# Side-chain swaps in a nanobody against a DUF1127 protein

The target is a DUF1127 domain-containing protein from Rhodobacterales.

Target sequence: MAQVINFPSATTTSGFGHGLFSAIARAVADYRLFLRTLTELRALNDRELRDLGISRYSIREIAYDSVYGR

Starting nanobody, numbered sequentially along the chain: DVQLVESGGGLVQPGGSLRLSCAASESFEVQVFTAWYRQGPGEQRELVAVIVMAGQSVYADSVKGRFTISRDNAKNMVYLLMSNLRPEDTAVYYCNRNIFEPWGQGTQVTVSS

The two are predicted to dock like this:
Amino acid sequence: MAQVINFPSATTTSGFGHGLFSAIARAVADYRLFLRTLTELRALNDRELRDLGISRYSIREIAYDSVYGR
Amino acid sequence: DVQLVESGGGLVQPGGSLRLSCAASESFEVQVFTAWYRQGPGEQRELVAVIVMAGQSVYADSVKGRFTISRDNAKNMVYLLMSNLRPEDTAVYYCNRNIFEPWGQGTQVTVSS
Repeated sequence: MAQVINFPSATTTSGFGHGLFSAIARAVADYRLFLRTLTELRALNDRELRDLGISRYSIREIAYDSVYGR
Repeated sequence: DVQLVESGGGLVQPGGSLRLSCAASESFEVQVFTAWYRQGPGEQRELVAVIVMAGQSVYADSVKGRFTISRDNAKNMVYLLMSNLRPEDTAVYYCNRNIFEPWGQGTQVTVSS
């Protein structure tokens, strides 16, 4: 029984550069989500924030924790 | 234009449960900020729960521990599970995405013995 062997494409330089590009892309995506979350919470008026029991001064921390997770 | 339609309200006895639904006319993409408000008779509309784009939920103290907001992106649905309902929870409930979206008709929740 013959076995067919397929060679994978050779990869010479992509590992280091590719990993760095992926890390930057993820960081950019996370930062954009953080900014959107921050904007959403800051759009709540003072009464709405009081209804939720959160301070306008804590919104940045809440948005940060929502995206970056601890 | 996104249109949000609330449903799931009804008459329930104190201590009972209801699940409200918020349907959107277009897909919730990654995460979309969604809020549940309520307005009781003769009262101003108040914010009771939010789910932010990243998925974290924040609740008013009056409903904390009894209400749960959740999101199902595959069905374009946001839910408000209300447990241990009290007469003071009687209100018209509205869902809204922030800012420029018009209010829907809401769904009436009545808690009465």

All structures and binding effects here come from calculation, not experiment.

## Round 1: V32→L

Binder V32, in CDR1, has no steady contact with the target. What does lengthening it to leucine do?

Prediction: The calculation favors the swap, making this the running best. L32 grazes target R36 and E40, and binder F33 gains contact with target L44. The extra reach probably helps the loop settle against the target.

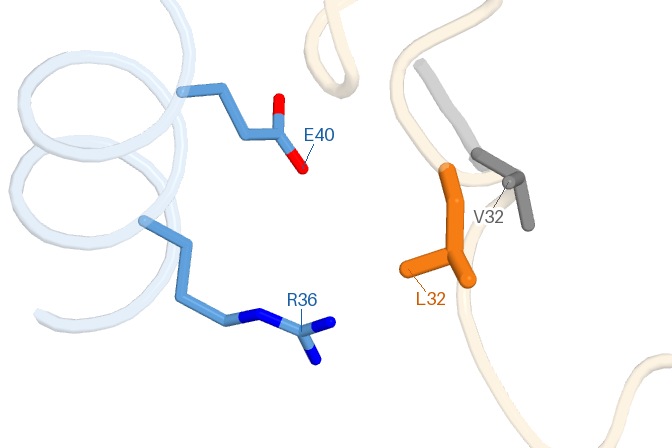
V32→L near target R36 and E40, with the old side chain gray, the new one orange and target residues blue. These views use one predicted model apiece and draw its polar contacts as dashes; the text counts only contacts that most of the models share.

## Round 2: F33→M/V50→Y/M53→R/Y59→F

In CDR1, F33 rests on target E40 and L44. In CDR2, M53 meets target L33 and R36, while V50 and, faintly, Y59 touch target L52. How do these four swaps fare?

Prediction: They are strongly disfavored and discarded. No reliable pose emerges, so contacts cannot explain the result. Possibly arginine is repelled by target R36, or tyrosine crowds target L52.

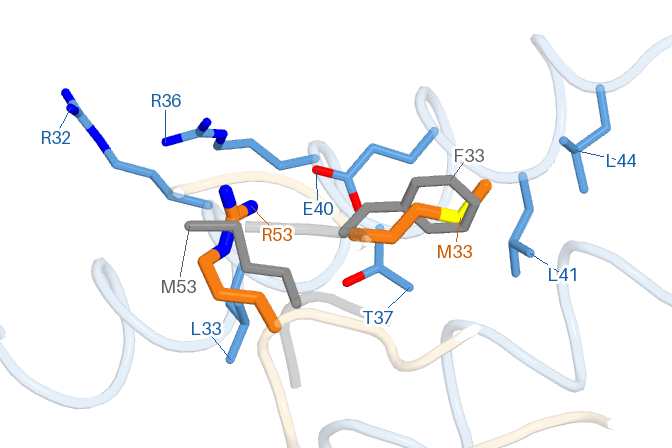
M53→R and F33→M laid onto the earlier pose, near target L33, R36, E40 and L44.

## Round 3: V30→S/N98→V

Neither V30 in CDR1 nor N98 in CDR3 steadily touches the target. What if the first becomes polar and the second hydrophobic?

Prediction: The calculation disfavors the pair, and the running best stands. S30 brushes target R36, V98 brushes target A43, and binder F33 picks up target L41. These gains do not explain the decline.

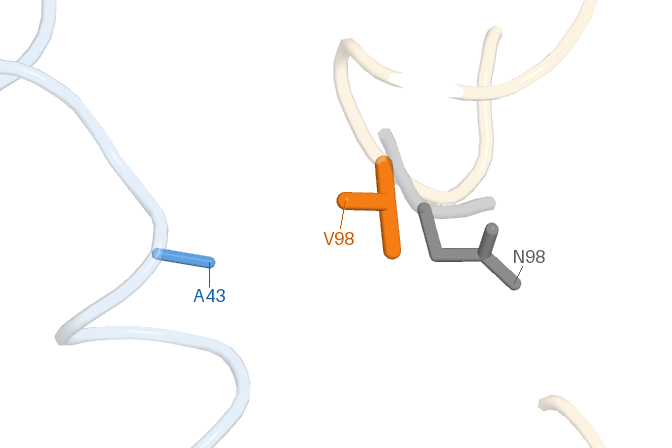
N98→V beside target A43.

## Round 4: F33→I/V52→F/V58→I/Y59→P

Binder F33 lies against target E40 and L44. In CDR2, V52 meets target T37 and L41, while V58 and, lightly, Y59 touch target L52. Does reshaping this surface help?

Prediction: No, the set is disfavored and dropped. I33 makes a backbone hydrogen bond to target E40, F52 adds target S66, and I58 adds target I54. However, binder A54 loses its packing against target L33 and S66, as does binder Q44 against target R47. The redistributed bulk may unseat other parts of the interface.

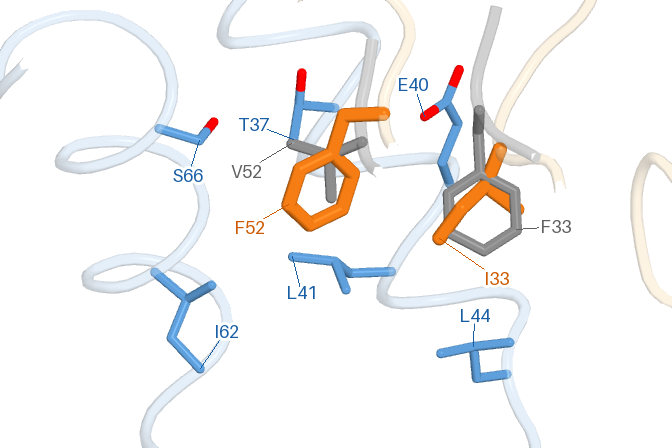
V52→F and F33→I among target T37, E40, L41, L44 and S66.

## Round 5: F28→I/V30→S/Q31→I/V58→L

The three CDR1 residues lack steady target contacts, while V58 in CDR2 sits against target L52. What follows from replacing all four?

Prediction: This combination is favored and becomes the running best. L58 spans target L52 and I62, and the new CDR1 residues stay out of steady contact. Binder F33 loses target L44, and binder Q56 loses a hydrogen bond to the target S66 backbone. Leucine's wider hydrophobic coverage may outweigh those losses, though its effect is not isolated.

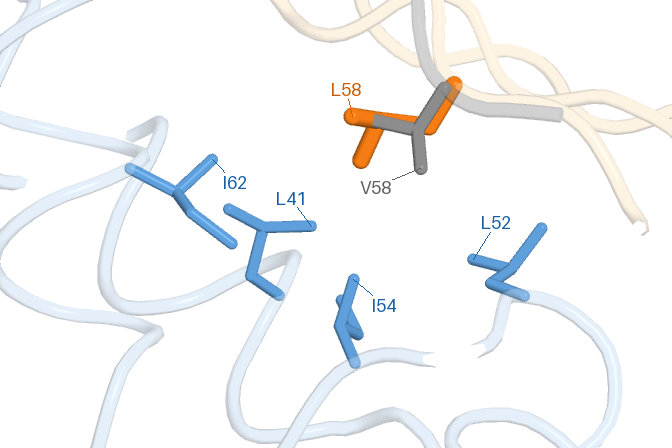
V58→L among target L41, L52, I54 and I62.

## Round 6: F33→V/M53→L/G55→S/N98→V

Binder F33 contacts target E40, which binder N98 only grazes. In CDR2, M53 meets target R36 and E40, and G55 has no steady partner. How does this change across all three loops compare?

Prediction: The calculation favors it, and all four swaps carry forward. V33 contacts target E40 and L41, and V98 contacts target E40 and L44. L53 lies against target L33, S66 and V67, while S55 hydrogen-bonds to the target S66 backbone.

Nearby, binder L32 settles onto target R36 and E40, binder V52 trades target T37 for S66, and binder A54 loses its packing. Compact aliphatic side chains plausibly suit the nonpolar faces of these helices, but the credit belongs to the set.

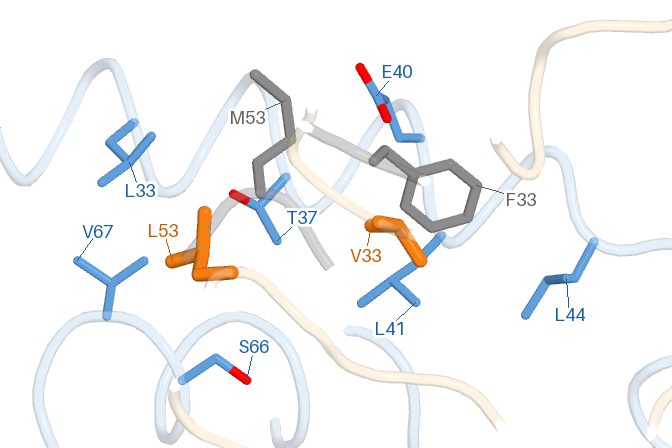
M53→L and F33→V with target L33, E40, L41, S66 and V67.

## Round 7: L32→E

Binder L32 rests against target R36 and E40. What happens with a glutamate beside these opposite charges?

Prediction: Glutamate is disfavored, so leucine stays. E32 forms a salt bridge with target R36 and also touches target L33 and T37, but its charge sits close to target E40. Repulsion and the cost of partly burying a charge probably outweigh the bridge.

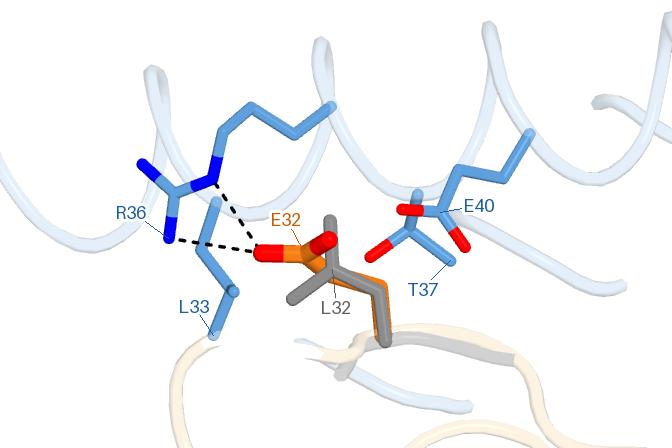
L32→E beside target L33, R36, T37 and E40.

## Round 8: V52→I/S55→D

In CDR2, V52 contacts target L41 and S66, and S55 hydrogen-bonds to the target S66 backbone. What comes of adding bulk at one site and charge at the other?

Prediction: The calculation strongly disfavors the pair, which is not kept. I52 retains valine's partners, but D55 has no steady contact. Binder Q56 loses its hydrogen bonds to target I62 and S66, and binder L53 loses target V67. The loop seems to be displaced, though either swap could be responsible.

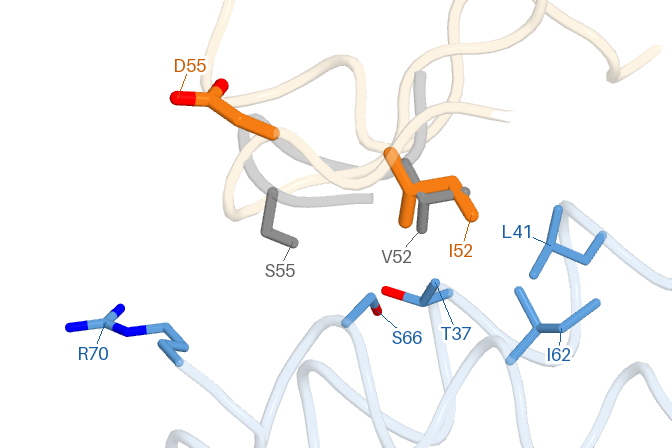
V52→I and S55→D near target L41, I62, S66 and R70.

## Round 9: T34→L/A54→E

T34 in CDR1 and A54 in CDR2 have no steady target partners. Do leucine and glutamate here make a difference?

Prediction: Yes, they are favored and join the running best. Neither makes steady contact, yet binder L32 gains packing against target L33 and T37, plus a backbone hydrogen bond to target E40. An indirect effect on loop shape is plausible.

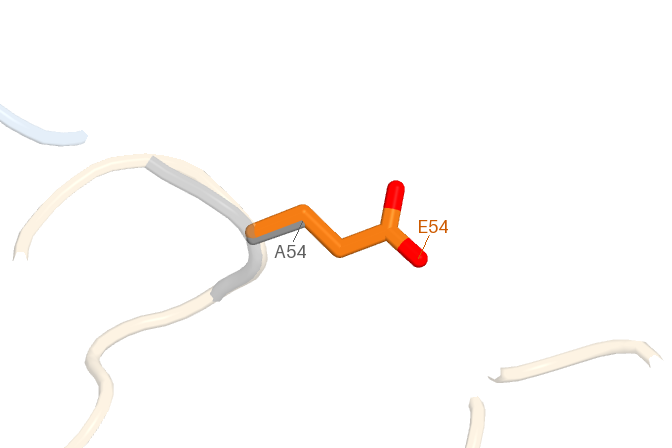
A54→E, with no target residue close enough to draw.

## Round 10: I31→V/V50→A/L53→W/Y59→L

Binder I31 grazes target E40, and binder L53 contacts target L33, S66 and V67. Binder V50 and, marginally, Y59 meet target L52. How do three smaller side chains and a tryptophan fare?

Prediction: Strongly disfavored, they are set aside. W53 keeps only target L33, A50 scarcely reaches target L52, and V31 loses contact. Binder S30 gains a backbone hydrogen bond to target R36, while binder L32 loses its own to target E40. Poorer hydrophobic packing at two sites is a likely cause.

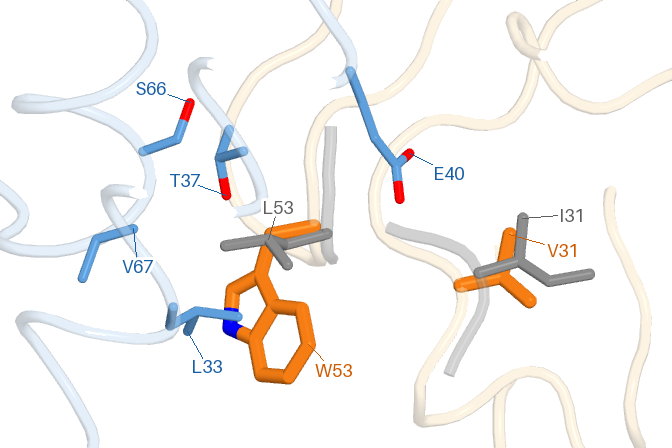
L53→W and I31→V with target L33, E40, S66 and V67.

## Round 11: V33→T/L58→P/Y59→Q/I99→Q

Binder V33 contacts target E40 and L41, with a backbone hydrogen bond to the former. Binder L58 spans target L52 and I62, Y59 skims target L52, and I99 in CDR3 meets target E40. What do three polar residues and a proline do?

Prediction: The calculation disfavors them heavily, leaving the running best unchanged. T33 hydrogen-bonds to target E40, P58 trades target L52 for I54, and Q99 shifts to target A43. Binder L32 and framework Y37 both lose contacts. The polar bond may be poor compensation for disturbed packing.

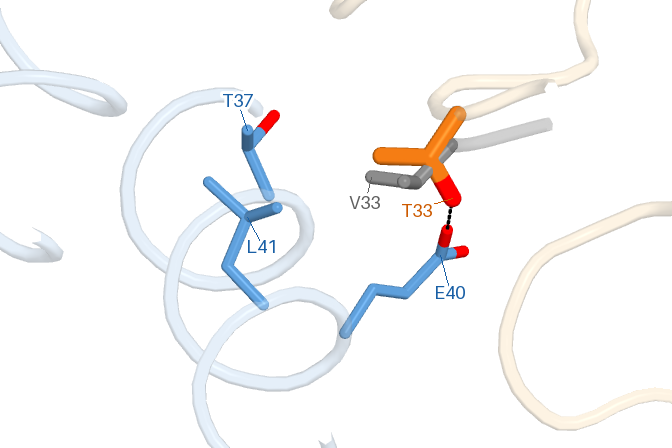
V33→T beside target T37, E40 and L41.

## Round 12: E29→M

Binder E29, in CDR1, makes no steady target contact. Does exchanging its charge for methionine matter?

Prediction: The swap is neither favored nor disfavored to any clear degree, and E29 stays. M29 also finds no partner, which probably explains the indifference.

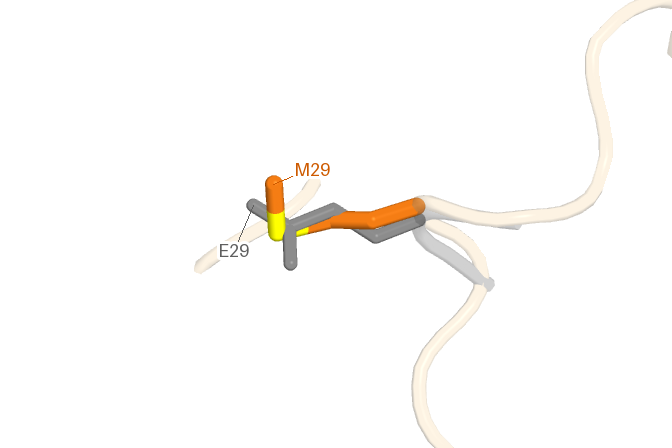
E29→M, with no target residue near enough to show.

## Round 13: L53→W/L58→M

In CDR2, L53 meets target L33, S66 and V67, and L58 meets target L52 and I62. How do other hydrophobic residues compare?

Prediction: Both leucines stay, as the replacements are strongly disfavored. W53 again keeps only target L33, and M58 exchanges target L52 for I54. Binder S55 loses its packing against target S66. Together with round 10, this suggests tryptophan is too bulky here, although neither round tests it alone.

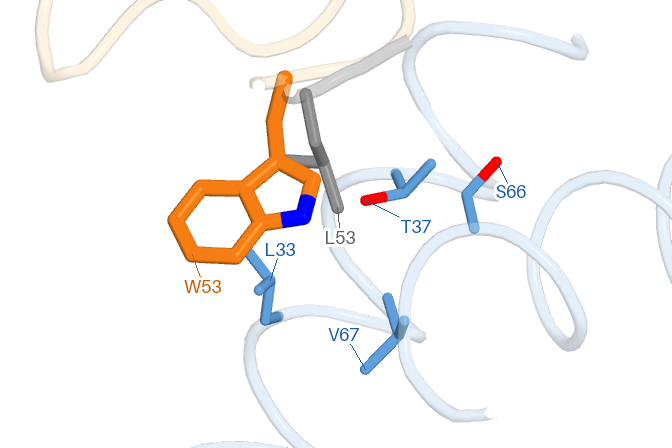
L53→W near target L33, T37, S66 and V67.

## Round 14: S55→L

Binder S55 nestles against target S66 and hydrogen-bonds to its backbone. What does leucine do in its place?

Prediction: The calculation disfavors it, and serine remains. L55 leaves target S66 for R70, the target's final residue. A larger, nonpolar side chain probably suits this spot beside a polar backbone less well.

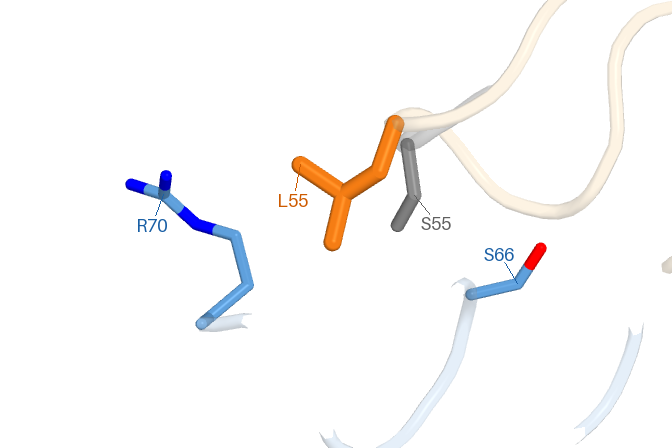
S55→L with target S66 and R70.

## Round 15: I31→S/V33→T/L58→K/I99→V

Binder V33, I99 and, faintly, I31 all touch target E40, with V33 also reaching target L41. Binder L58 covers target L52 and I62. How does a more polar version fare?

Prediction: It is disfavored by a wide margin and dropped. T33 adds a hydrogen bond to target E40, and V99 keeps its contact. However, K58 loses target L52, S31 has no steady partner, and binder Y37 loses packing against target E48. Placing lysine on a hydrophobic patch may be part of the cost.

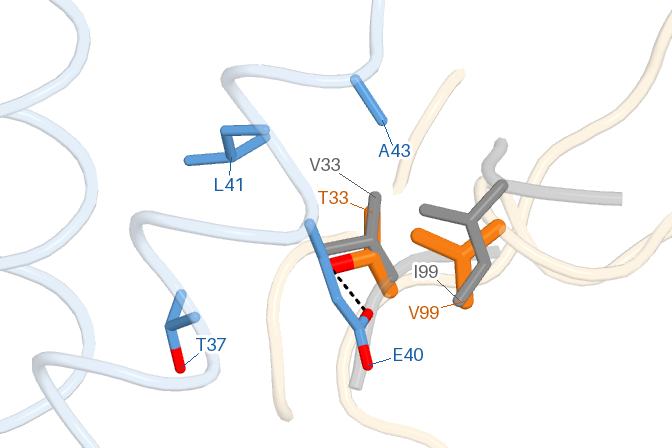
V33→T and I99→V near target T37, E40, L41 and A43.

## Round 16: L53→M/S55→Y/Y59→I/V98→I

Binder L53 contacts target L33, S66 and V67, and S55 bonds to the target S66 backbone. Binder Y59 brushes target L52, while V98 meets target E40 and L44. What results from these four swaps?

Prediction: The running best holds, since the calculation disfavors the set. M53 keeps only target S66, Y55 has no steady contact, and I98 trades target E40 for A43. Binder L32 also loses its hold on target E40. These losses seem to outweigh new backbone hydrogen bonds to target R36 and D51.

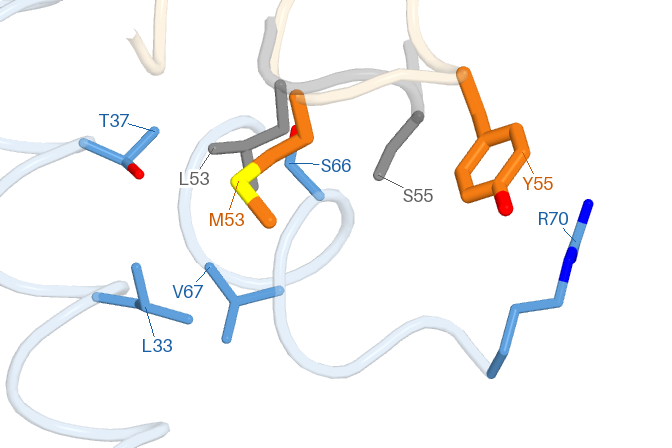
L53→M and S55→Y with target L33, S66, V67 and R70.

## Round 17: S30→N/S55→D

In CDR1, S30 lightly touches target R36 and E40. In CDR2, S55 rests on target S66 and bonds to its backbone. What happens when both serines give way to other polar residues?

Prediction: The calculation rates the two designs about equally, and the serines stay. N30 keeps the same light contacts, and D55 only grazes target R70. Binder Q56 moves its hydrogen bond from the backbone of target I62 to that of S66, perhaps compensating. This hints that V52→I contributes to the decline in round 8, though the surrounding sequence differs.

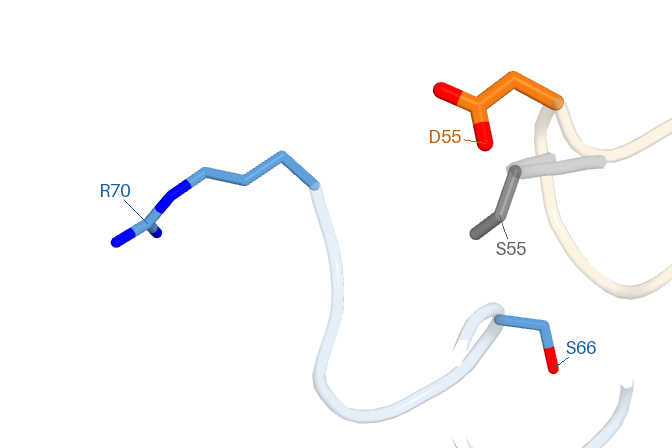
S55→D near target S66 and R70.

## The resulting design

The overall best is the design from round 9, which the calculation strongly favors over the start and models with a confident interface. It carries F28→I/V30→S/Q31→I/V32→L/F33→V/T34→L/M53→L/A54→E/G55→S/V58→L/N98→V.

Final sequence: DVQLVESGGGLVQPGGSLRLSCAASESIESILVLAWYRQGPGEQRELVAVIVLESQSLYADSVKGRFTISRDNAKNMVYLLMSNLRPEDTAVYYCNRVIFEPWGQGTQVTVSS

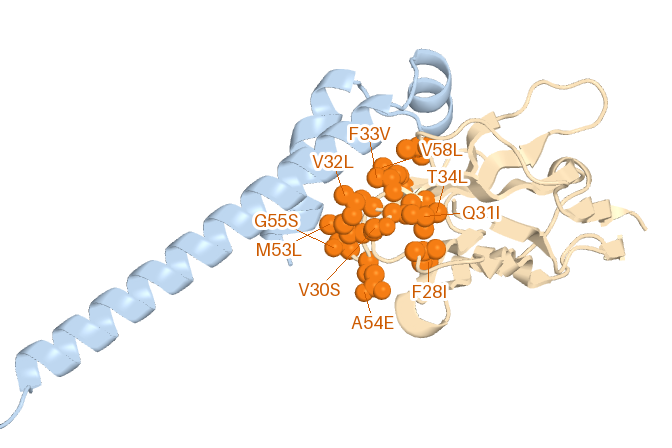
The whole final complex, with the target pale blue, the binder pale orange and side chains that differ from the start as orange spheres.

## What this target wants from a binder

The predictions favor modestly sized aliphatic side chains against the target's helices. Binder L32, V33, V98 and I99 surround target E40 and together reach target L33, R36, T37, L41 and L44. In CDR2, V50 and L58 cover target L52, V52 meets target L41, and L53 bridges target L33 and V67. Among these, only L32 is supported by single swaps.

Polar residues complete the modelled interface. Binder S55 and Q56 hydrogen-bond around target S66 and I62, while framework Y37, Q44 and the L47 backbone bond to target E48, R47 and D51, respectively.

The predictions disfavor glutamate at binder position 32 and leucine at 55, where a small polar residue appears to fit better. Combined swaps also argue, less directly, against threonine at binder position 33, anything larger than valine at 52, tryptophan at 53, and proline or lysine at 58. An added salt bridge or hydrogen bond does not by itself improve predicted binding, especially if it brings like charges together or costs packing elsewhere.